# Edits to a minibinder against asymmetrical bis(5'-nucleosyl)-tetraphosphatase

The starting design was a 72-residue helical minibinder lying across the loops and strands of its target, the animal enzyme bis(5'-nucleosyl)-tetraphosphatase (asymmetrical).

Target sequence: MALRACGFIVFRRIAGSASPQGNIEYLLLQTSYGEHHWTPPKGHVDPGEDDLTTALRETKEEAGLGVEHLQVVDSFVQKLNYKVRGKPKEVLYWLAELRDPGTAVTLSDEHQDYRWVQLEEACSLAGYKDLQETLKAAHRHLEAQQDKP

Starting binder: QSLLFKYVSEEEVNKYIKNKLKSSKYHRILYEEYMEKMRKAKSEEEKRRLYIELAADIMAENDNFIRFLEEQ

The binder's second helix faced target Tyr33 and Glu110, its third met His44, Asp46 and Pro47, and its fourth passed Arg85. Its last helix lay among target His37, Tyr82 and Tyr128. All structures and binding outcomes here were computed rather than measured.

## Glutamate in place of Lys25, aspartate in place of Glu61, leucine in place of Asn64, tryptophan in place of Phe68

Binder Lys25 touched target Asp46 and Pro47, while binder Glu61 reached Lys42, Gly43 and His44, close to the target's Glu58 and Glu62. Binder Asn64 met target His37, Trp38 and Tyr128, and Phe68 met Glu35, His37 and Tyr128.

Together, the edits were predicted to strengthen binding, and this variant became the working design. Glu25, Leu64 and Trp68 kept most of the old contacts. The shorter Asp61 withdrew from the target's Glu58 and Glu62, though it neared Glu110. Reduced repulsion or better nonpolar packing may have contributed, but this variant could not separate them.

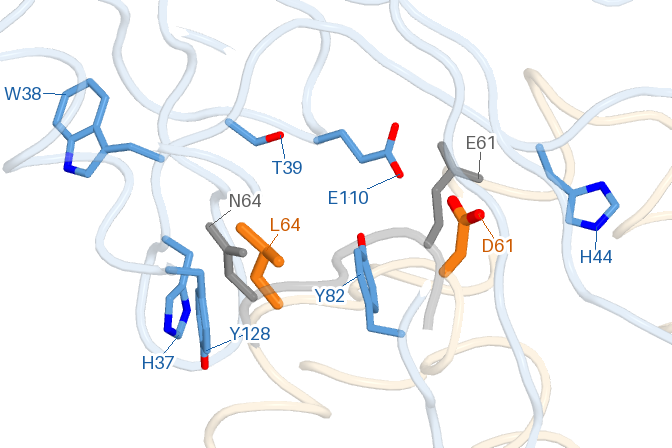
Leucine replacing Asn64 and aspartate replacing Glu61 near target His37, His44 and Tyr128, with old side chains gray, new ones orange and target residues blue. Each close-up shows one of several predicted models, with close polar atoms joined by dashes; the description keeps to bonds found in a majority of the models.

## Leucine in place of Asn19, arginine in place of Tyr26, tyrosine in place of Ala60, histidine in place of Arg67

Binder Asn19 hydrogen-bonded to target Tyr33, Tyr26 rested on His44, and Ala60 grazed Val84, Arg85 and Lys89. Binder Arg67 lay against target Tyr82 and Tyr128 and formed a salt bridge with Asp130.

Predicted affinity was far lower. No reliable binding arrangement emerged, so no single edit could be blamed.

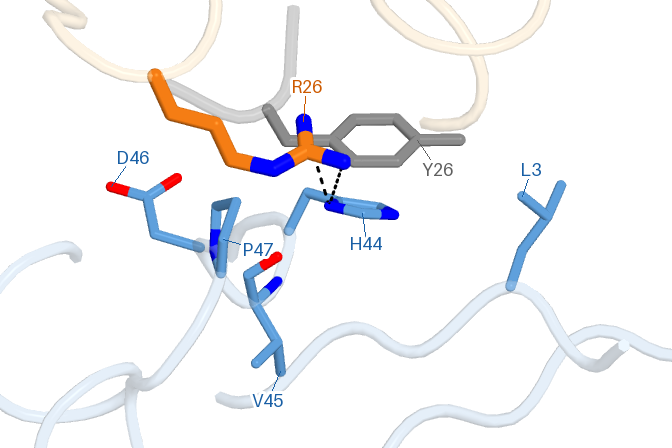
Arginine replacing Tyr26 near target His44 and Asp46.

## Leucine in place of Tyr26

The binder's tyrosine, in the third helix, packed against target His44 and made a backbone hydrogen bond to Asp46.

This edit was expected to hurt badly. Leucine kept both contacts, although neighboring Glu25 lost its backbone bond to target Asp46. A branched side chain may have been a poor substitute for a flat ring against histidine.

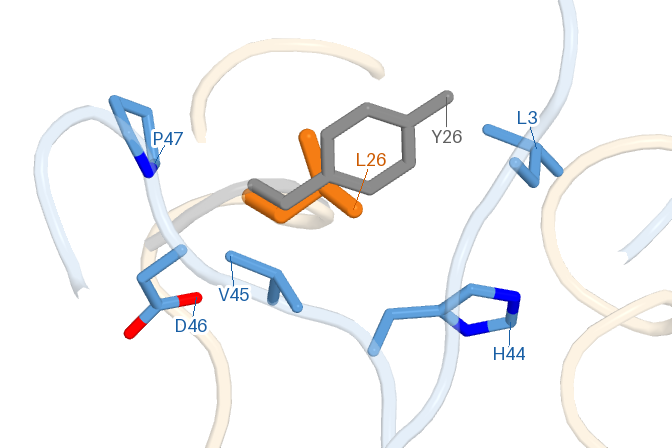
Leucine replacing Tyr26 beside target His44 and Asp46.

## Glutamine in place of Tyr26

The same tyrosine, with its ring on target His44, was exchanged for a flexible polar residue.

The variant came out far behind in the prediction. Glutamine hydrogen-bonded to His44 but lost the packing and the backbone bond to Asp46. As with leucine, the missing aromatic surface was a plausible cause.

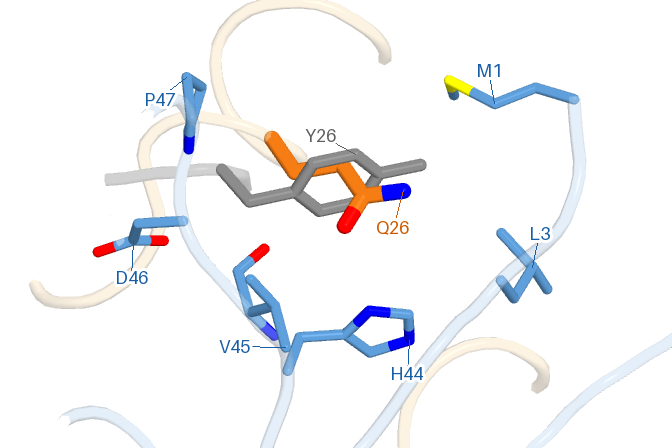
Glutamine replacing Tyr26 near target His44 and Asp46.

## Histidine in place of Arg67

From the binder's last helix, Arg67 reached target Tyr82, Tyr128 and Asp130.

On its own, this edit was predicted to weaken binding. Histidine retained only Tyr82, probably because it was too short, and too rarely charged, to pair with Asp130.

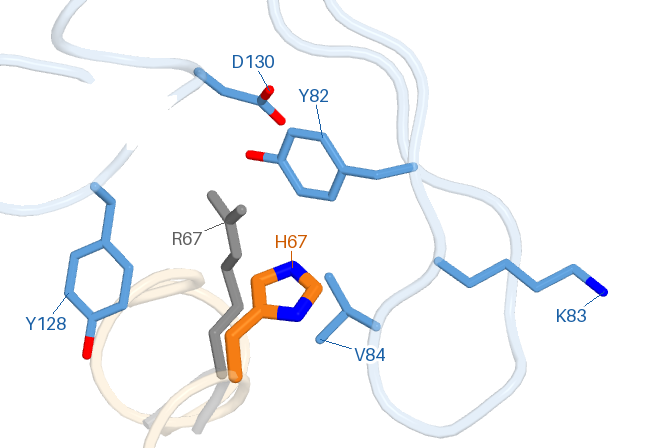
Histidine replacing Arg67 among target Tyr82, Tyr128 and Asp130.

## Methionine in place of Val8

Val8, in a binder loop, only brushed target Gly34.

The edit was expected to enhance affinity and joined the working design. Methionine packed against both Tyr33 and Gly34, suggesting that its longer nonpolar chain covered surface valine could not reach.

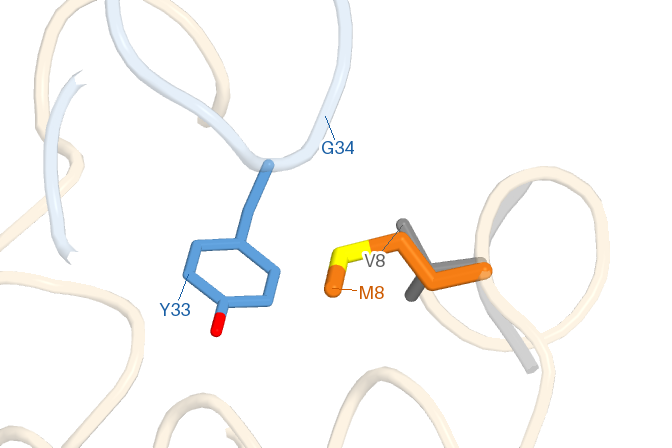
Methionine replacing Val8 beside target Tyr33 and Gly34.

## Aspartate in place of Glu70

Near the binder's C-terminus, Glu70 hydrogen-bonded to the backbone of target Arg85.

Predicted affinity was lower. Aspartate kept that bond, but binder Lys15, Asn19 and Asn62 lost contacts with target Tyr33. Holding on with a shorter side chain may have pulled the binder slightly out of position.

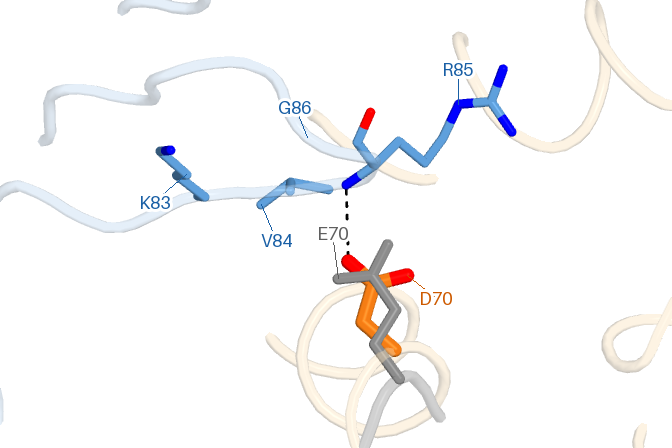
Aspartate replacing Glu70 near target Val84 and Arg85.

## Histidine in place of Ser24

Ser24 sat in the loop between the binder's second and third helices, in faint contact with target Asp46.

The edit was expected to reduce affinity sharply. Histidine gained hydrogen bonds to target Glu58 and Glu61, yet the same Tyr33 contacts disappeared. Accommodating the larger residue may have cost more than the new bonds returned.

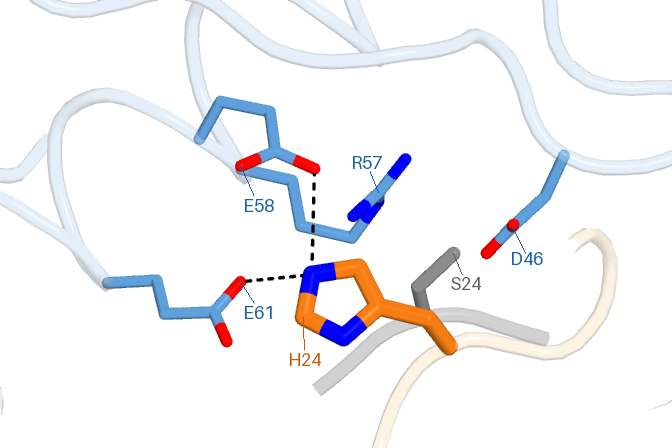
Histidine replacing Ser24 near target Asp46, Glu58 and Glu61.

## Arginine in place of Ser23

Binder Ser23 touched the target's Glu61 and hydrogen-bonded to its Glu110.

Predicted affinity was about the same, and serine stayed. Arginine formed a salt bridge with target Asp109, but serine's contacts and binder Lys20's packing on Glu110 were lost, apparently an even trade.

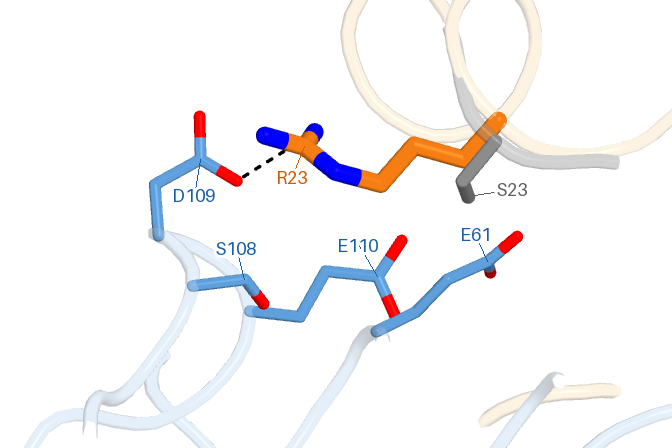
Arginine replacing Ser23 near target Asp109 and Glu110.

## Methionine in place of Asn19, glutamine in place of Arg67, proline in place of Glu70, methionine in place of Glu71

Binder Asn19 bonded to target Tyr33, Arg67 to Asp130 and Glu70 to the Arg85 backbone, while Glu71 skimmed Tyr128.

This combination came out far behind in the prediction. The binder shifted, and those bonds vanished. Met19 packed on target Tyr33, Asp109 and Glu110, and Pro70 on Tyr82, while Gln67 and Met71 made little contact. The lost salt bridge and a helix-disrupting proline were both plausible causes.

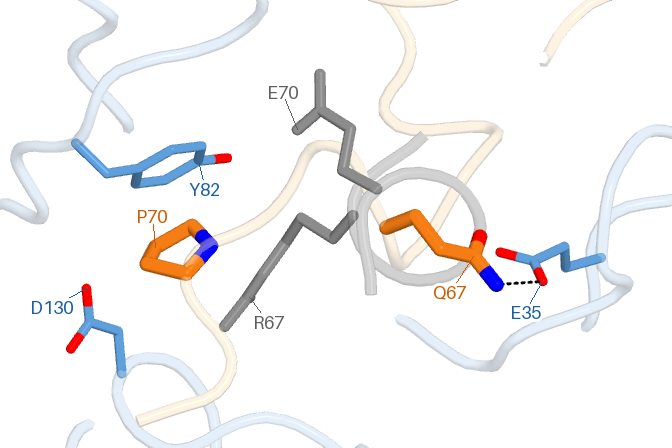
Proline replacing Glu70 and glutamine replacing Arg67 near target Glu35, Tyr82 and Asp130, with the old binder laid onto the new pose.

## Glutamate in place of Lys15

Lys15, in the binder's second helix, leaned on target Tyr33.

The edit was expected to help and was carried forward. Glutamate kept the packing and added a hydrogen bond to Tyr33, whose hydroxyl is a natural partner for a carboxylate. That bond likely explained the gain.

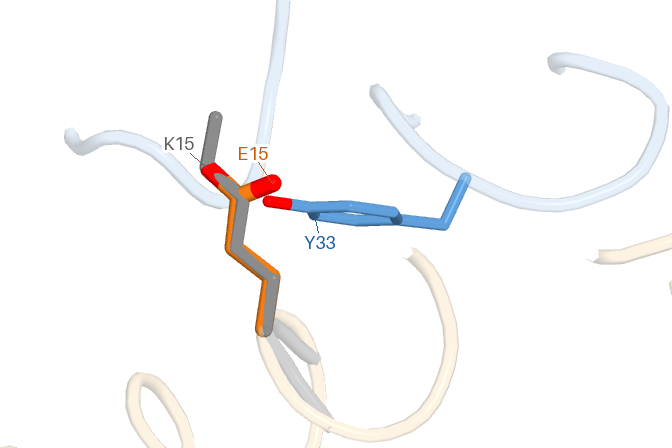
Glutamate replacing Lys15 beside target Tyr33.

## Glutamate in place of Asp61

Binder Asp61 made only glancing contact with target His44 and Lys89. This edit restored the starting residue.

It was predicted to weaken binding greatly. Glutamate reached target Gly43, bringing its charge back near Glu58 and Glu62, and binder Glu15 and Asn19 lost contacts with Tyr33. Repulsion was the likely cause, suggesting that aspartate had contributed to the first variant's gain.

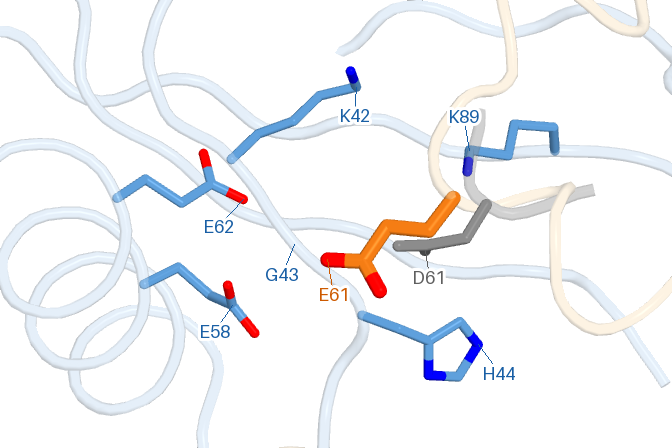
Glutamate replacing Asp61 near target Gly43, Glu58 and Glu62.

## Lysine in place of Glu25

Binder Glu25 touched target Asp46 and Pro47, with a backbone bond to Asp46 despite their like charges.

This reversal left predicted affinity essentially unchanged, and glutamate remained. Lysine made the same packing and backbone bond, so charge seemed to matter little here.

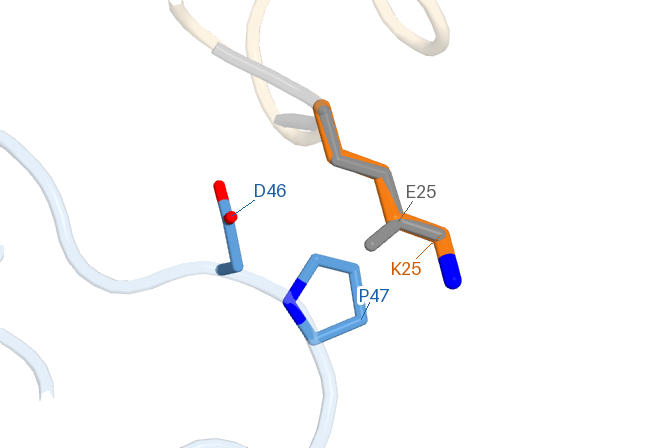
Lysine replacing Glu25 beside target Asp46 and Pro47.

## Phenylalanine in place of Ile29

Ile29, in the binder's third helix, rested against target Pro47.

The variant came out level in the prediction and was not kept. Phenylalanine made no lasting target contact, implying that this packing contributed little.

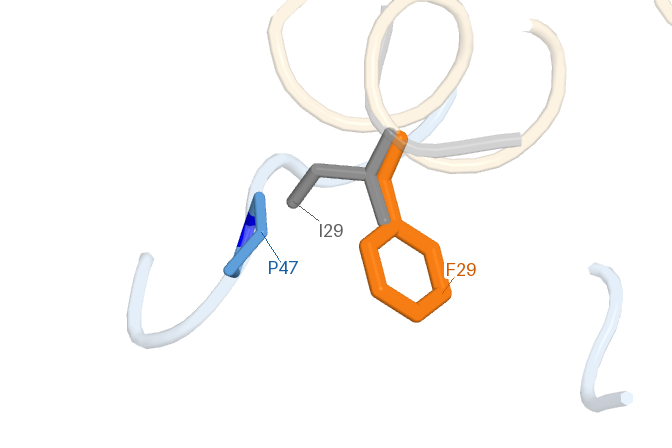
Phenylalanine replacing Ile29 near target Pro47.

## Asparagine in place of Lys20, isoleucine in place of Tyr26, valine in place of Asp63, valine in place of Trp68

Binder Lys20 paired with target Glu110, and Tyr26 touched Met1, His44 and Asp46. Binder Asp63 bonded to target Lys42, Lys89 and Tyr82, while Trp68 met Glu35, His37 and Tyr128.

The set was expected to reduce affinity severely, and no dependable pose was found. Salt-bridging groups and aromatic rings were removed together, so their separate costs were unclear.

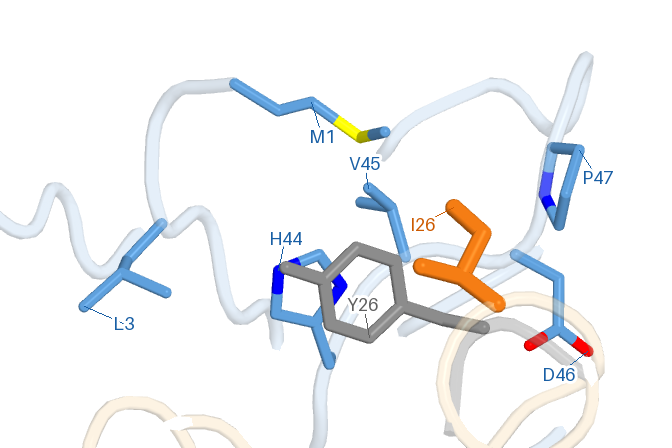
Isoleucine replacing Tyr26 near target Met1, His44 and Asp46, with the variant laid onto the earlier design's pose.

## Arginine in place of Glu70

Binder Glu70 still held the backbone of target Arg85.

The edit was expected to hurt. Arginine lost that bond and only grazed target Lys83. Together with the aspartate result, this suggested that both glutamate's reach and its ability to accept a hydrogen bond mattered.

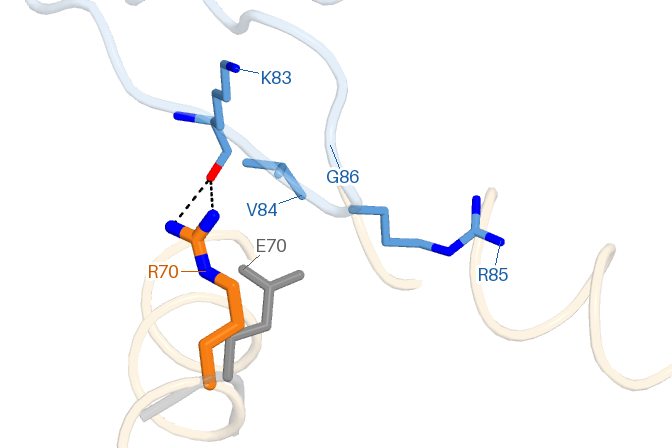
Arginine replacing Glu70 near target Lys83 and Arg85.

## Tryptophan in place of Asp63

Asp63, at the start of the binder's last helix, formed salt bridges with target Lys42 and Lys89 and hydrogen-bonded to Tyr82.

Predicted affinity was much lower, and the binder could not be placed with confidence. A bulky neutral ring probably crowded the site and left the lysines without their partner.

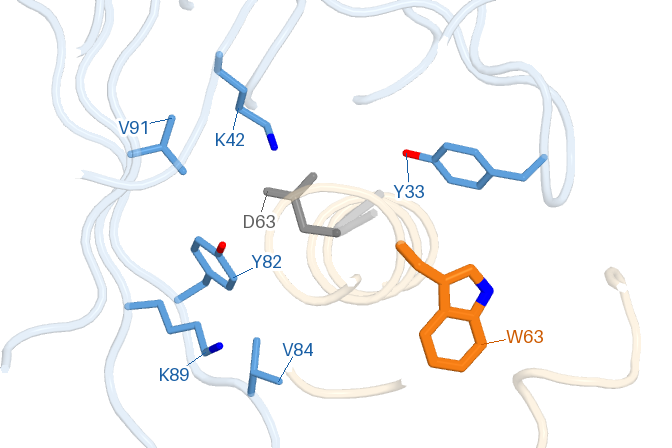
Tryptophan replacing Asp63 among target Lys42, Tyr82 and Lys89.

## Phenylalanine in place of Tyr16

Binder Tyr16 packed against target Tyr33.

Predicted affinity hardly moved, so tyrosine was retained. Phenylalanine kept the contact, suggesting that the hydroxyl was dispensable.

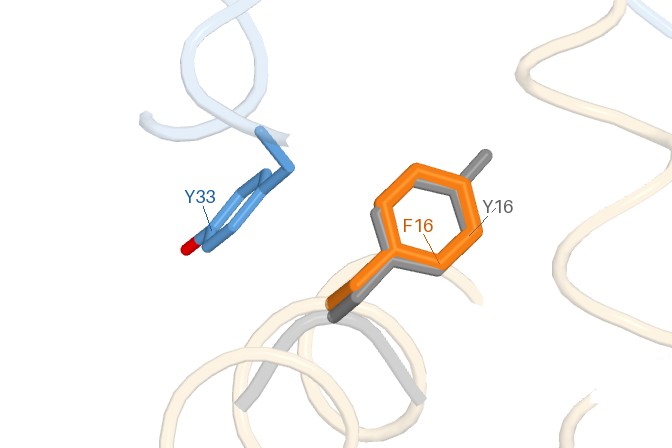
Phenylalanine replacing Tyr16 beside target Tyr33.

## The resulting design and the target's preferences

The best design carried Met8, Glu15, Glu25, Asp61, Leu64 and Trp68. It came out far ahead of the start in the prediction, with a confidently modelled interface.

Final binder: QSLLFKYMSEEEVNEYIKNKLKSSEYHRILYEEYMEKMRKAKSEEEKRRLYIELAADIMADNDLFIRWLEEQ

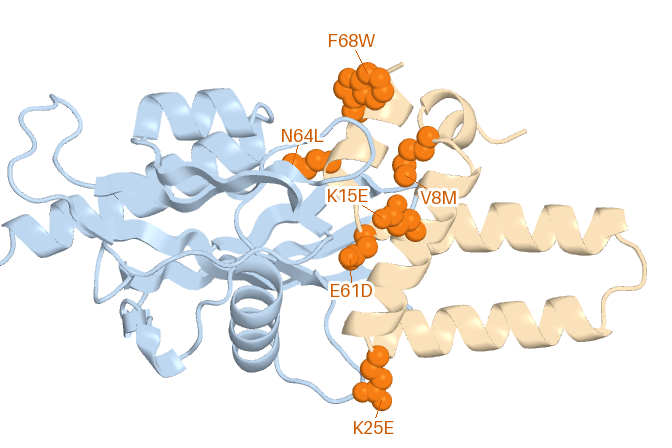
The whole final complex, with the target pale blue, the binder pale orange and side chains that differ from the start as orange spheres.

The predictions favored a small acid at binder position 63 for target Lys42 and Lys89, arginine at 67 for Asp130, glutamate at 70 for the Arg85 backbone, and tyrosine at 26 against His44. Around target Tyr33, they favored a long nonpolar chain at binder position 8 and a hydrogen-bond acceptor at 15. Leu64 and Trp68 covered target His37 and Tyr128, although neither was tested alone. Binder positions 16, 23, 25 and 29 tolerated the substitutions tried.

The predictions argued against removing the ring at 26, adding bulk at 24 or 63, and lengthening the acid at 61 toward the target's Glu58 and Glu62. They also disfavored several edits that gained contacts elsewhere while loosening the binder's hold on target Tyr33.